User: The target is a post-transcriptional regulator from Sporosarcina. Its largely helical site mixes nonpolar side chains with amides and acids, so a binder must cover greasy surface without stranding polar groups away from water. Which side chains suit it, starting from this 77-residue minibinder?

Target: MDNKYEQLFDHVRPAIESKMNEFHFYGYSTVTEADIWKYCVRKKWRKRNISEMRTYELINDVMELTPAEYMTYTQIEEQRGSNWFSDLNSEELQLLLSPKKNSDN

Starting binder: MTLLEYLAMMLDFKNEGYVPPRVFRWFREFVEKGEFYEKEAKAGSARGLAKYLYYKRQVELFGEAFLAAVAEFEANQ

Backbone model:
Amino acid sequence: MDNKYEQLFDHVRPAIESKMNEFHFYGYSTVTEADIWKYCVRKKWRKRNISEMRTYELINDVMELTPAEYMTYTQIEEQRGSNWFSDLNSEELQLLLSPKKNSDN
Amino acid sequence: MTLLEYLAMMLDFKNEGYVPPRVFRWFREFVEKGEFYEKEAKAGSARGLAKYLYYKRQVELFGEAFLAAVAEFEANQ
Repeated sequence: MDNKYEQLFDHVRPAIESKMNEFHFYGYSTVTEADIWKYCVRKKWRKRNISEMRTYELINDVMELTPAEYMTYTQIEEQRGSNWFSDLNSEELQLLLSPKKNSDN
Repeated sequence: MTLLEYLAMMLDFKNEGYVPPRVFRWFREFVEKGEFYEKEAKAGSARGLAKYLYYKRQVELFGEAFLAAVAEFEANQ
């Protein structure tokens, strides 16, 4: 029985991958799929119940995200003294980044 | 699907209200760059080939994900 967020991520993941590729194209080579997903969940969809959103709406929101918008958000979080990267423990991050790494399905 | 076929599909989705104009403009730009760099690749540019493959990949990723998402929505109406 999969986590609901994992199922949503799987449906949106191709758009997340494409956005990550765009970030890398502009030189932000350390941004990962998990980074983009976490940004969307924690900032863009903070006041939304994403399980009630339509998949195409999620994809539109991911596509609208610009590297400048993302970098502005991370800079603001650094100035506030909040470490949003530390809010996600390494195990949660590994699950998002490497779902097929440990097992052959 | 070709790049232009993906563009036609996304234009239809835009006209049906699934895609905001700003998202459609970004998608169209990726298609146009893909078309441009395809010509560069055919002229022998390795740099053009790399960029063509990049833009083609993004168009395919977004286009296929969006197609599946719209089909899902319409099946559940």

Reply: Each variant is judged against the template, meaning the best design so far. All structures and binding effects here, however plausible, are computed rather than measured.

User: Does the P20T variant bind the target less well than the starting design?

Reply: No, it is predicted to bind better. Pro20, in a binder loop, rests against the target's Asn60. Threonine keeps that contact and adds a backbone hydrogen bond to Asn60 and a hydrogen bond to target Glu64, although binder Ala65 loses touch with target Pro14. The gain plausibly comes from the backbone NH and hydroxyl that proline lacks. P20T enters the template.

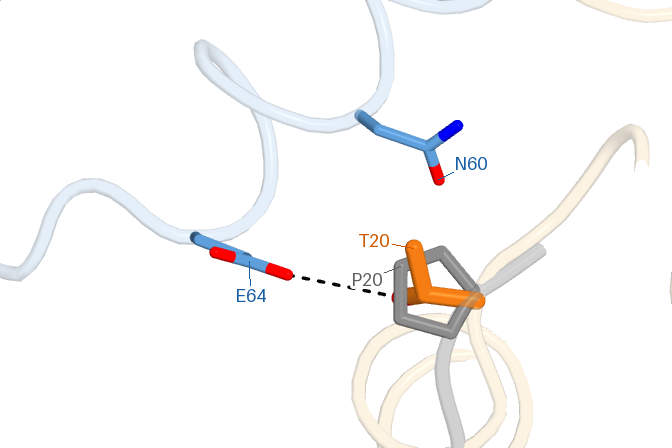
P20T beside target Asn60 and Glu64, with the old side chain gray, the new one orange and target residues blue. Here and below, any dashes link polar atoms that lie close in one sampled model; the text follows the consensus of the predictions, so the two can differ.

User: Would the variant with W26T and F73A be a stronger or a weaker candidate?

Reply: Stronger, the predictions suggest. In the binder's second helix, Trp26 lies against target Met63 and Glu64, whereas threonine only grazes Met63. In the third helix, Phe73 contacts target Arg54 and Tyr56, and alanine retains the Tyr56 packing. Binder Arg22 gains packing against Glu64, and binder Gln58 leans from target Asn21 toward Ser18. Less bulk may let the helices settle better, but neither substitution can be credited alone. Both are carried forward.

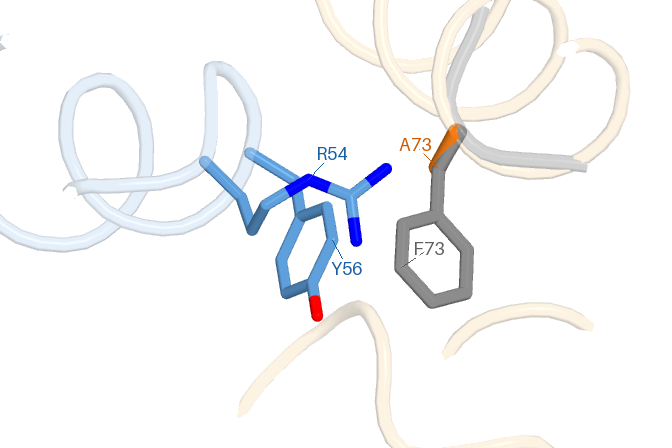
F73A with target Arg54 and Tyr56.

User: How does the variant with Y55L and L61F compare with the template in affinity?

Reply: It falls far short in predicted affinity. Both positions are in the binder's third helix. Leu55 loses tyrosine's faint contact with target Phe25. Leu61 fits against target Pro14, Glu17 and Ser18, but phenylalanine misses Pro14, and binder Gln58 loses its hydrogen bond to target Asn21. The rigid ring may fit poorly, though either substitution could be responsible. Neither is kept.

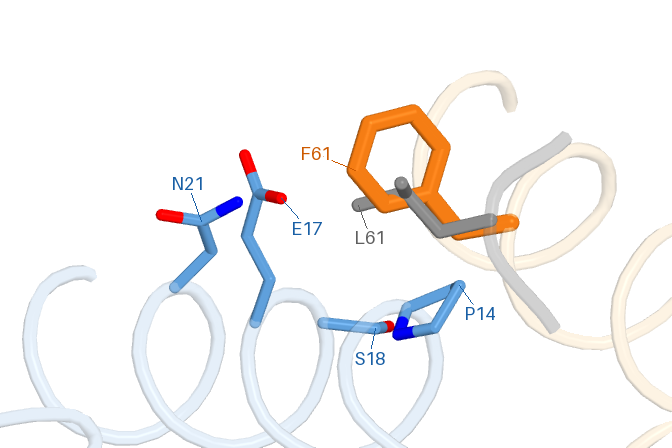
L61F with target Pro14, Glu17, Ser18 and Asn21.

User: Suppose F62V were introduced. What would happen to binding?

Reply: It is expected to improve. Phe62, in the third helix, reaches target Ala15, Ser18 and Met63, while valine contacts only Met63. Binder Tyr54 also parts from target Glu22. Lost contacts do not explain a gain, though a compact nonpolar group may be easier to accommodate. F62V joins the template.

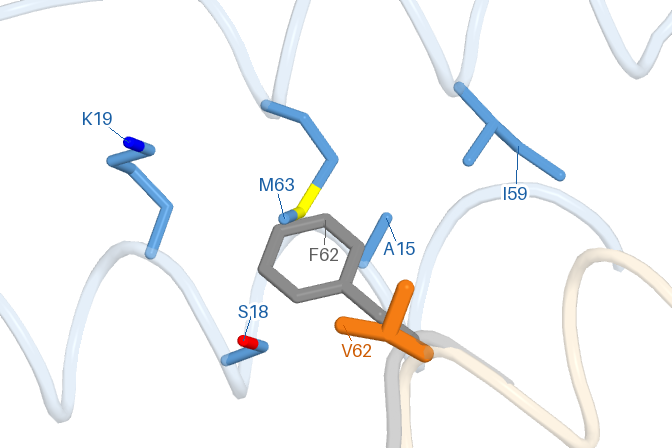
F62V with target Ala15, Ser18, Lys19, Ile59 and Met63.

User: Would you expect N76H to help this binder engage the target?

Reply: No, modelled engagement is about the same. Asn76, near the binder's C-terminus, has no lasting target contact, and histidine merely brushes target Arg54. The position is probably too peripheral to matter much, and Asn76 stays.

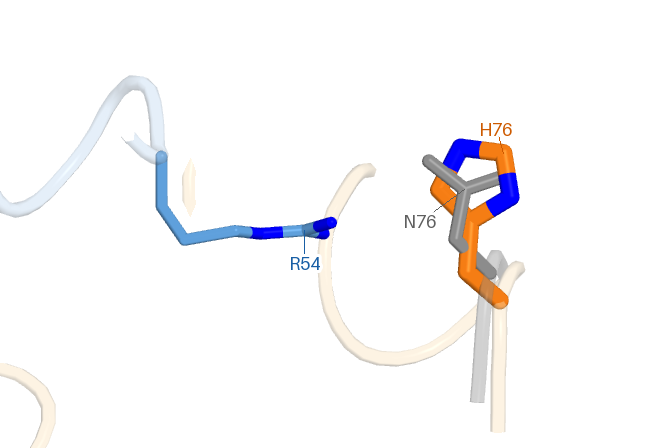
N76H with target Arg54.

User: So if I introduce F66R, does binding go down?

Reply: Yes, predicted binding drops sharply. Phe66, in the third helix, sits against target Tyr56, Ile59 and Asn60. Arginine still meets Ile59 and hydrogen-bonds to Asn60 and the Tyr56 backbone, while binder Thr20 loses its backbone bond to Asn60. The new bonds probably cannot repay the cost of taking a charge out of water into this partly nonpolar patch. Phe66 stays.

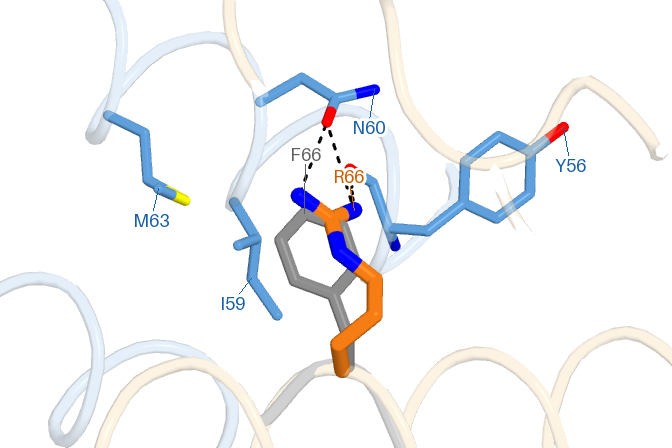
F66R with target Tyr56, Ile59, Asn60 and Met63.

User: Does the F66W variant bind less well than the template?

Reply: Yes, less well by prediction. Tryptophan touches the same target residues as phenylalanine, Tyr56, Ile59 and Asn60, so the contacts leave the loss unexplained. Its larger ring may crowd the interface. The template is unchanged.

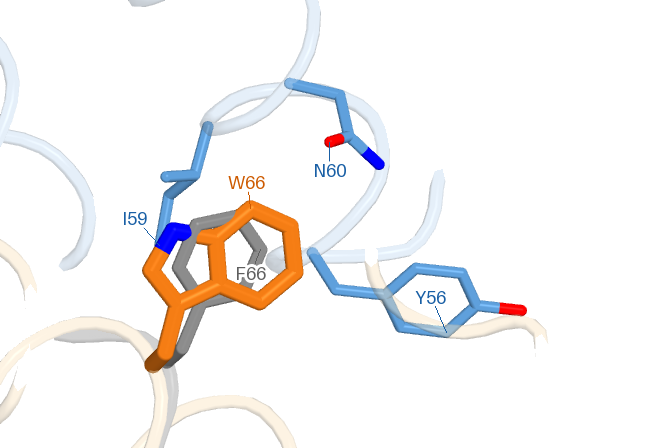
F66W with target Tyr56, Ile59 and Asn60.

User: Would Q58E make a stronger or a weaker candidate?

Reply: Weaker, as modelled. Gln58, in the third helix, hydrogen-bonds to target Ser18 and Asn21. Glutamate keeps both partners and adds packing against Ser18, so the likelier problem is its charge, which is costly to bury and lies near target Glu22. Gln58 is retained.

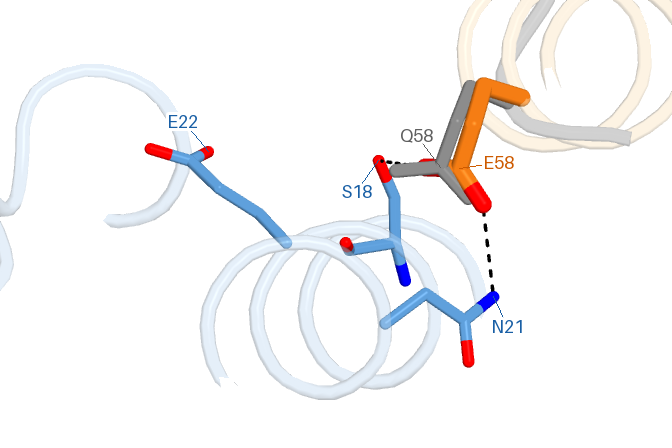
Q58E with target Ser18, Asn21 and Glu22.

User: How does the affinity of the F66A variant compare with the template's?

Reply: It is predicted to match closely. Alanine gives up the ring's packing against target Tyr56, Ile59 and Asn60, leaving only a glancing touch on Ile59. The contacts do not explain this tolerance, but it suggests that an unsuitable occupant costs more here than a missing ring. The template keeps Phe66.

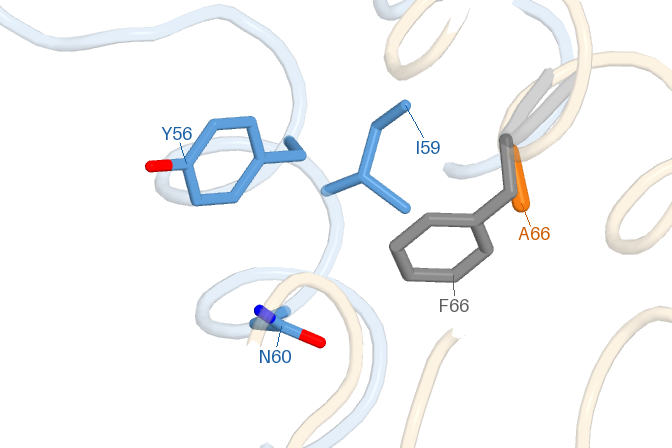
F66A with target Tyr56, Ile59 and Asn60.

User: Suppose the binder carried Q58N. What would happen?

Reply: Probably little change in computed binding. The shorter amide still hydrogen-bonds to target Ser18 and Asn21, its packing moves from Asn21 to Ser18, and binder Tyr54 gains contact with target Glu22. A neutral amide of either length seems to serve. Gln58 stays.

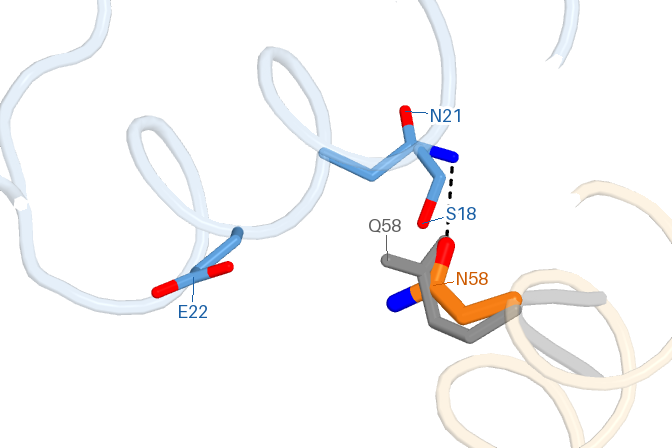
Q58N with target Ser18, Asn21 and Glu22.

User: Would you expect V19Q together with T26Y to help engagement?

Reply: No, the pair is predicted to hinder it. Binder loop position 19 only skims target Asn60 before and after, as position 26 does target Met63. However, binder Arg22 loses its hydrogen bond to the backbone of target Glu64. Renewed bulk at 26 might disturb that region, but the two effects cannot be separated. Neither substitution is kept.

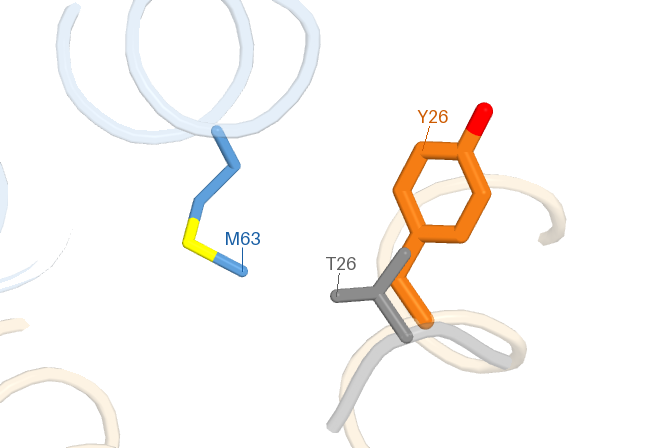
T26Y with target Met63.

User: If I introduce A69Q, does binding go down?

Reply: No, predicted binding holds steady. Ala69, in the third helix, nestles against target Thr55 and Tyr56. Glutamine keeps Thr55 and trades Tyr56 for target His11 and Ile59, while binder Glu72 loses its hydrogen bond to Thr55. Gains and losses may cancel, and Ala69 remains.

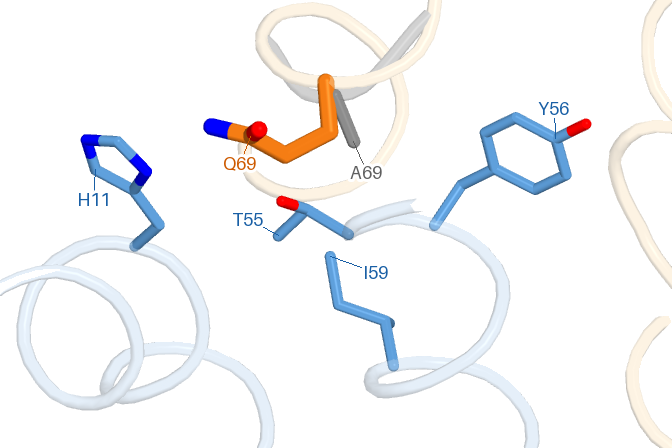
A69Q with target His11, Thr55, Tyr56 and Ile59.

User: Does the F66Y variant bind less well than the template?

Reply: No, it is expected to bind about as well. Tyrosine preserves the ring's contacts with target Tyr56, Ile59 and Asn60 and adds hydrogen bonding to Asn60, including its backbone. Binder Thr20 loses its backbone bond to Asn60, perhaps offsetting that. F66R loses the same bond, so that loss alone is unlikely to explain arginine's penalty. Phe66 stays.

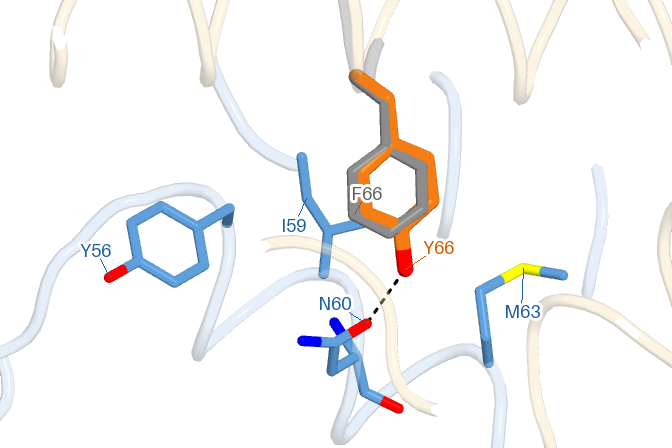
F66Y with target Tyr56, Ile59, Asn60 and Met63.

User: Would R22N with F66W be a stronger or a weaker candidate?

Reply: Weaker, according to the predictions. Arg22, in the second helix, lies along target Glu64 and bonds to its backbone, while asparagine hardly reaches it. Binder Trp66 contacts target Ile59 and Asn60 but loses Tyr56. Since F66W is unfavorable alone, the effect of R22N is uncertain. Neither is adopted.

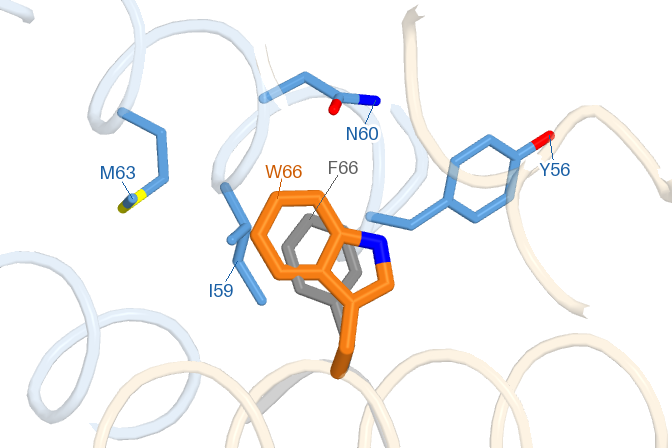
F66W, in the variant also carrying R22N, with target Tyr56, Ile59, Asn60 and Met63.

User: I would like to know how R57A compares with the template in affinity.

Reply: The two are close in predicted affinity. Arg57, in the third helix, forms a salt bridge with target Glu17, and alanine has no persistent target contact. Water may compete well for these charges, leaving the pair little net value. Arg57 remains.

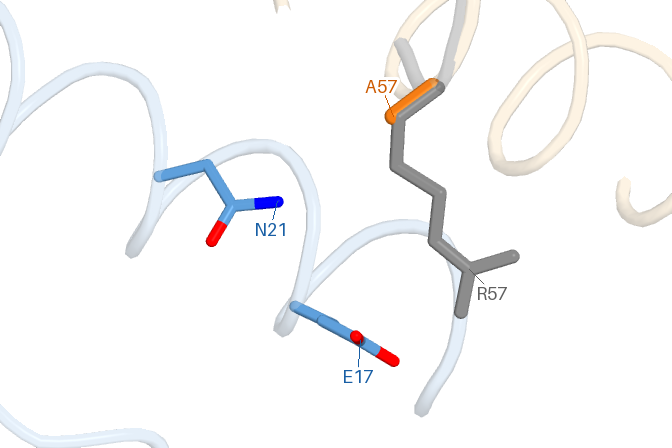
R57A with target Glu17 and Asn21.

User: Suppose Y18F were introduced. What would happen to binding?

Reply: Little change is expected. In the binder's loop, either ring rests on target Tyr56, and the backbone hydrogen bond to target Asn60 persists. The hydroxyl appears dispensable, and the template keeps Tyr18.

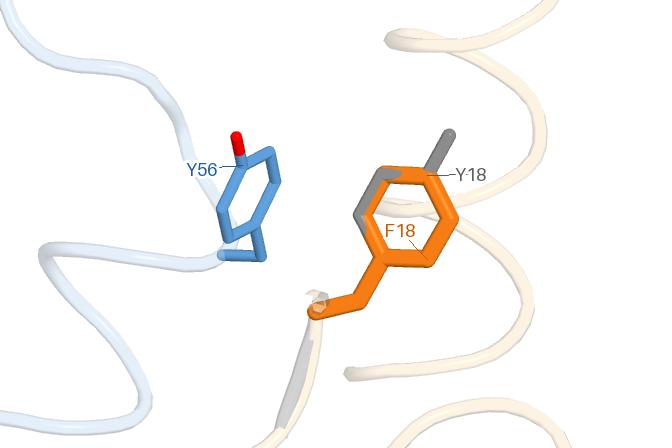
Y18F with target Tyr56.

User: Which design ranks best overall?

Reply: The one carrying P20T, W26T, F62V and F73A. It is predicted to bind far better than the start, and its interface is modelled with confidence.

Final binder: MTLLEYLAMMLDFKNEGYVTPRVFRTFREFVEKGEFYEKEAKAGSARGLAKYLYYKRQVELVGEAFLAAVAEAEANQ

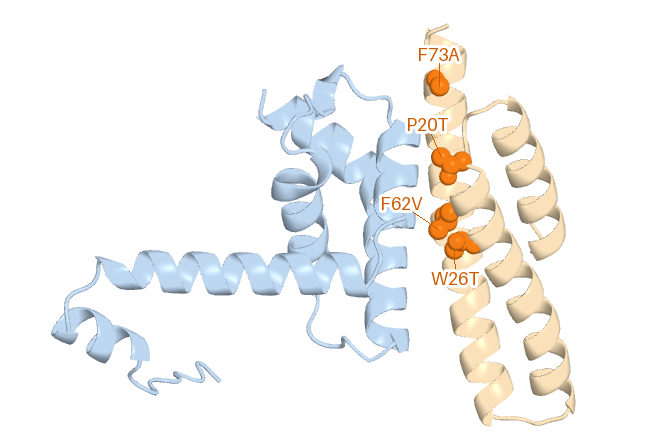
The whole final complex, with the target pale blue, the binder pale orange and side chains that differ from the start as orange spheres.

User: What does this target want from a binder?

Reply: The predictions favor a binder loop that hydrogen-bonds to target Asn60 and Glu64, with threonine at 20 and an aromatic ring at 18 against target Tyr56. Binder Arg22 and Val23 adjoin it, together covering target Asn60, Met63 and Glu64. Along the third helix, they favor a neutral amide at 58 for target Ser18 and Asn21, and compact, nonpolar valine at 62 for Met63. The best design also keeps Tyr54 against target Phe25 and Leu61 against target Pro14. Small residues at binder positions 26 and 73 are favored as a pair, while 57, 69 and 76 tolerate the substitutions tried, and 66 accepts phenylalanine, tyrosine or alanine.

The predictions weigh most heavily against arginine at 66 and Y55L with L61F. They also disfavor tryptophan at 66, glutamate at 58 and V19Q with T26Y. Overall, they favor modest bulk and well-placed neutral hydrogen-bonding groups over simply adding contacts.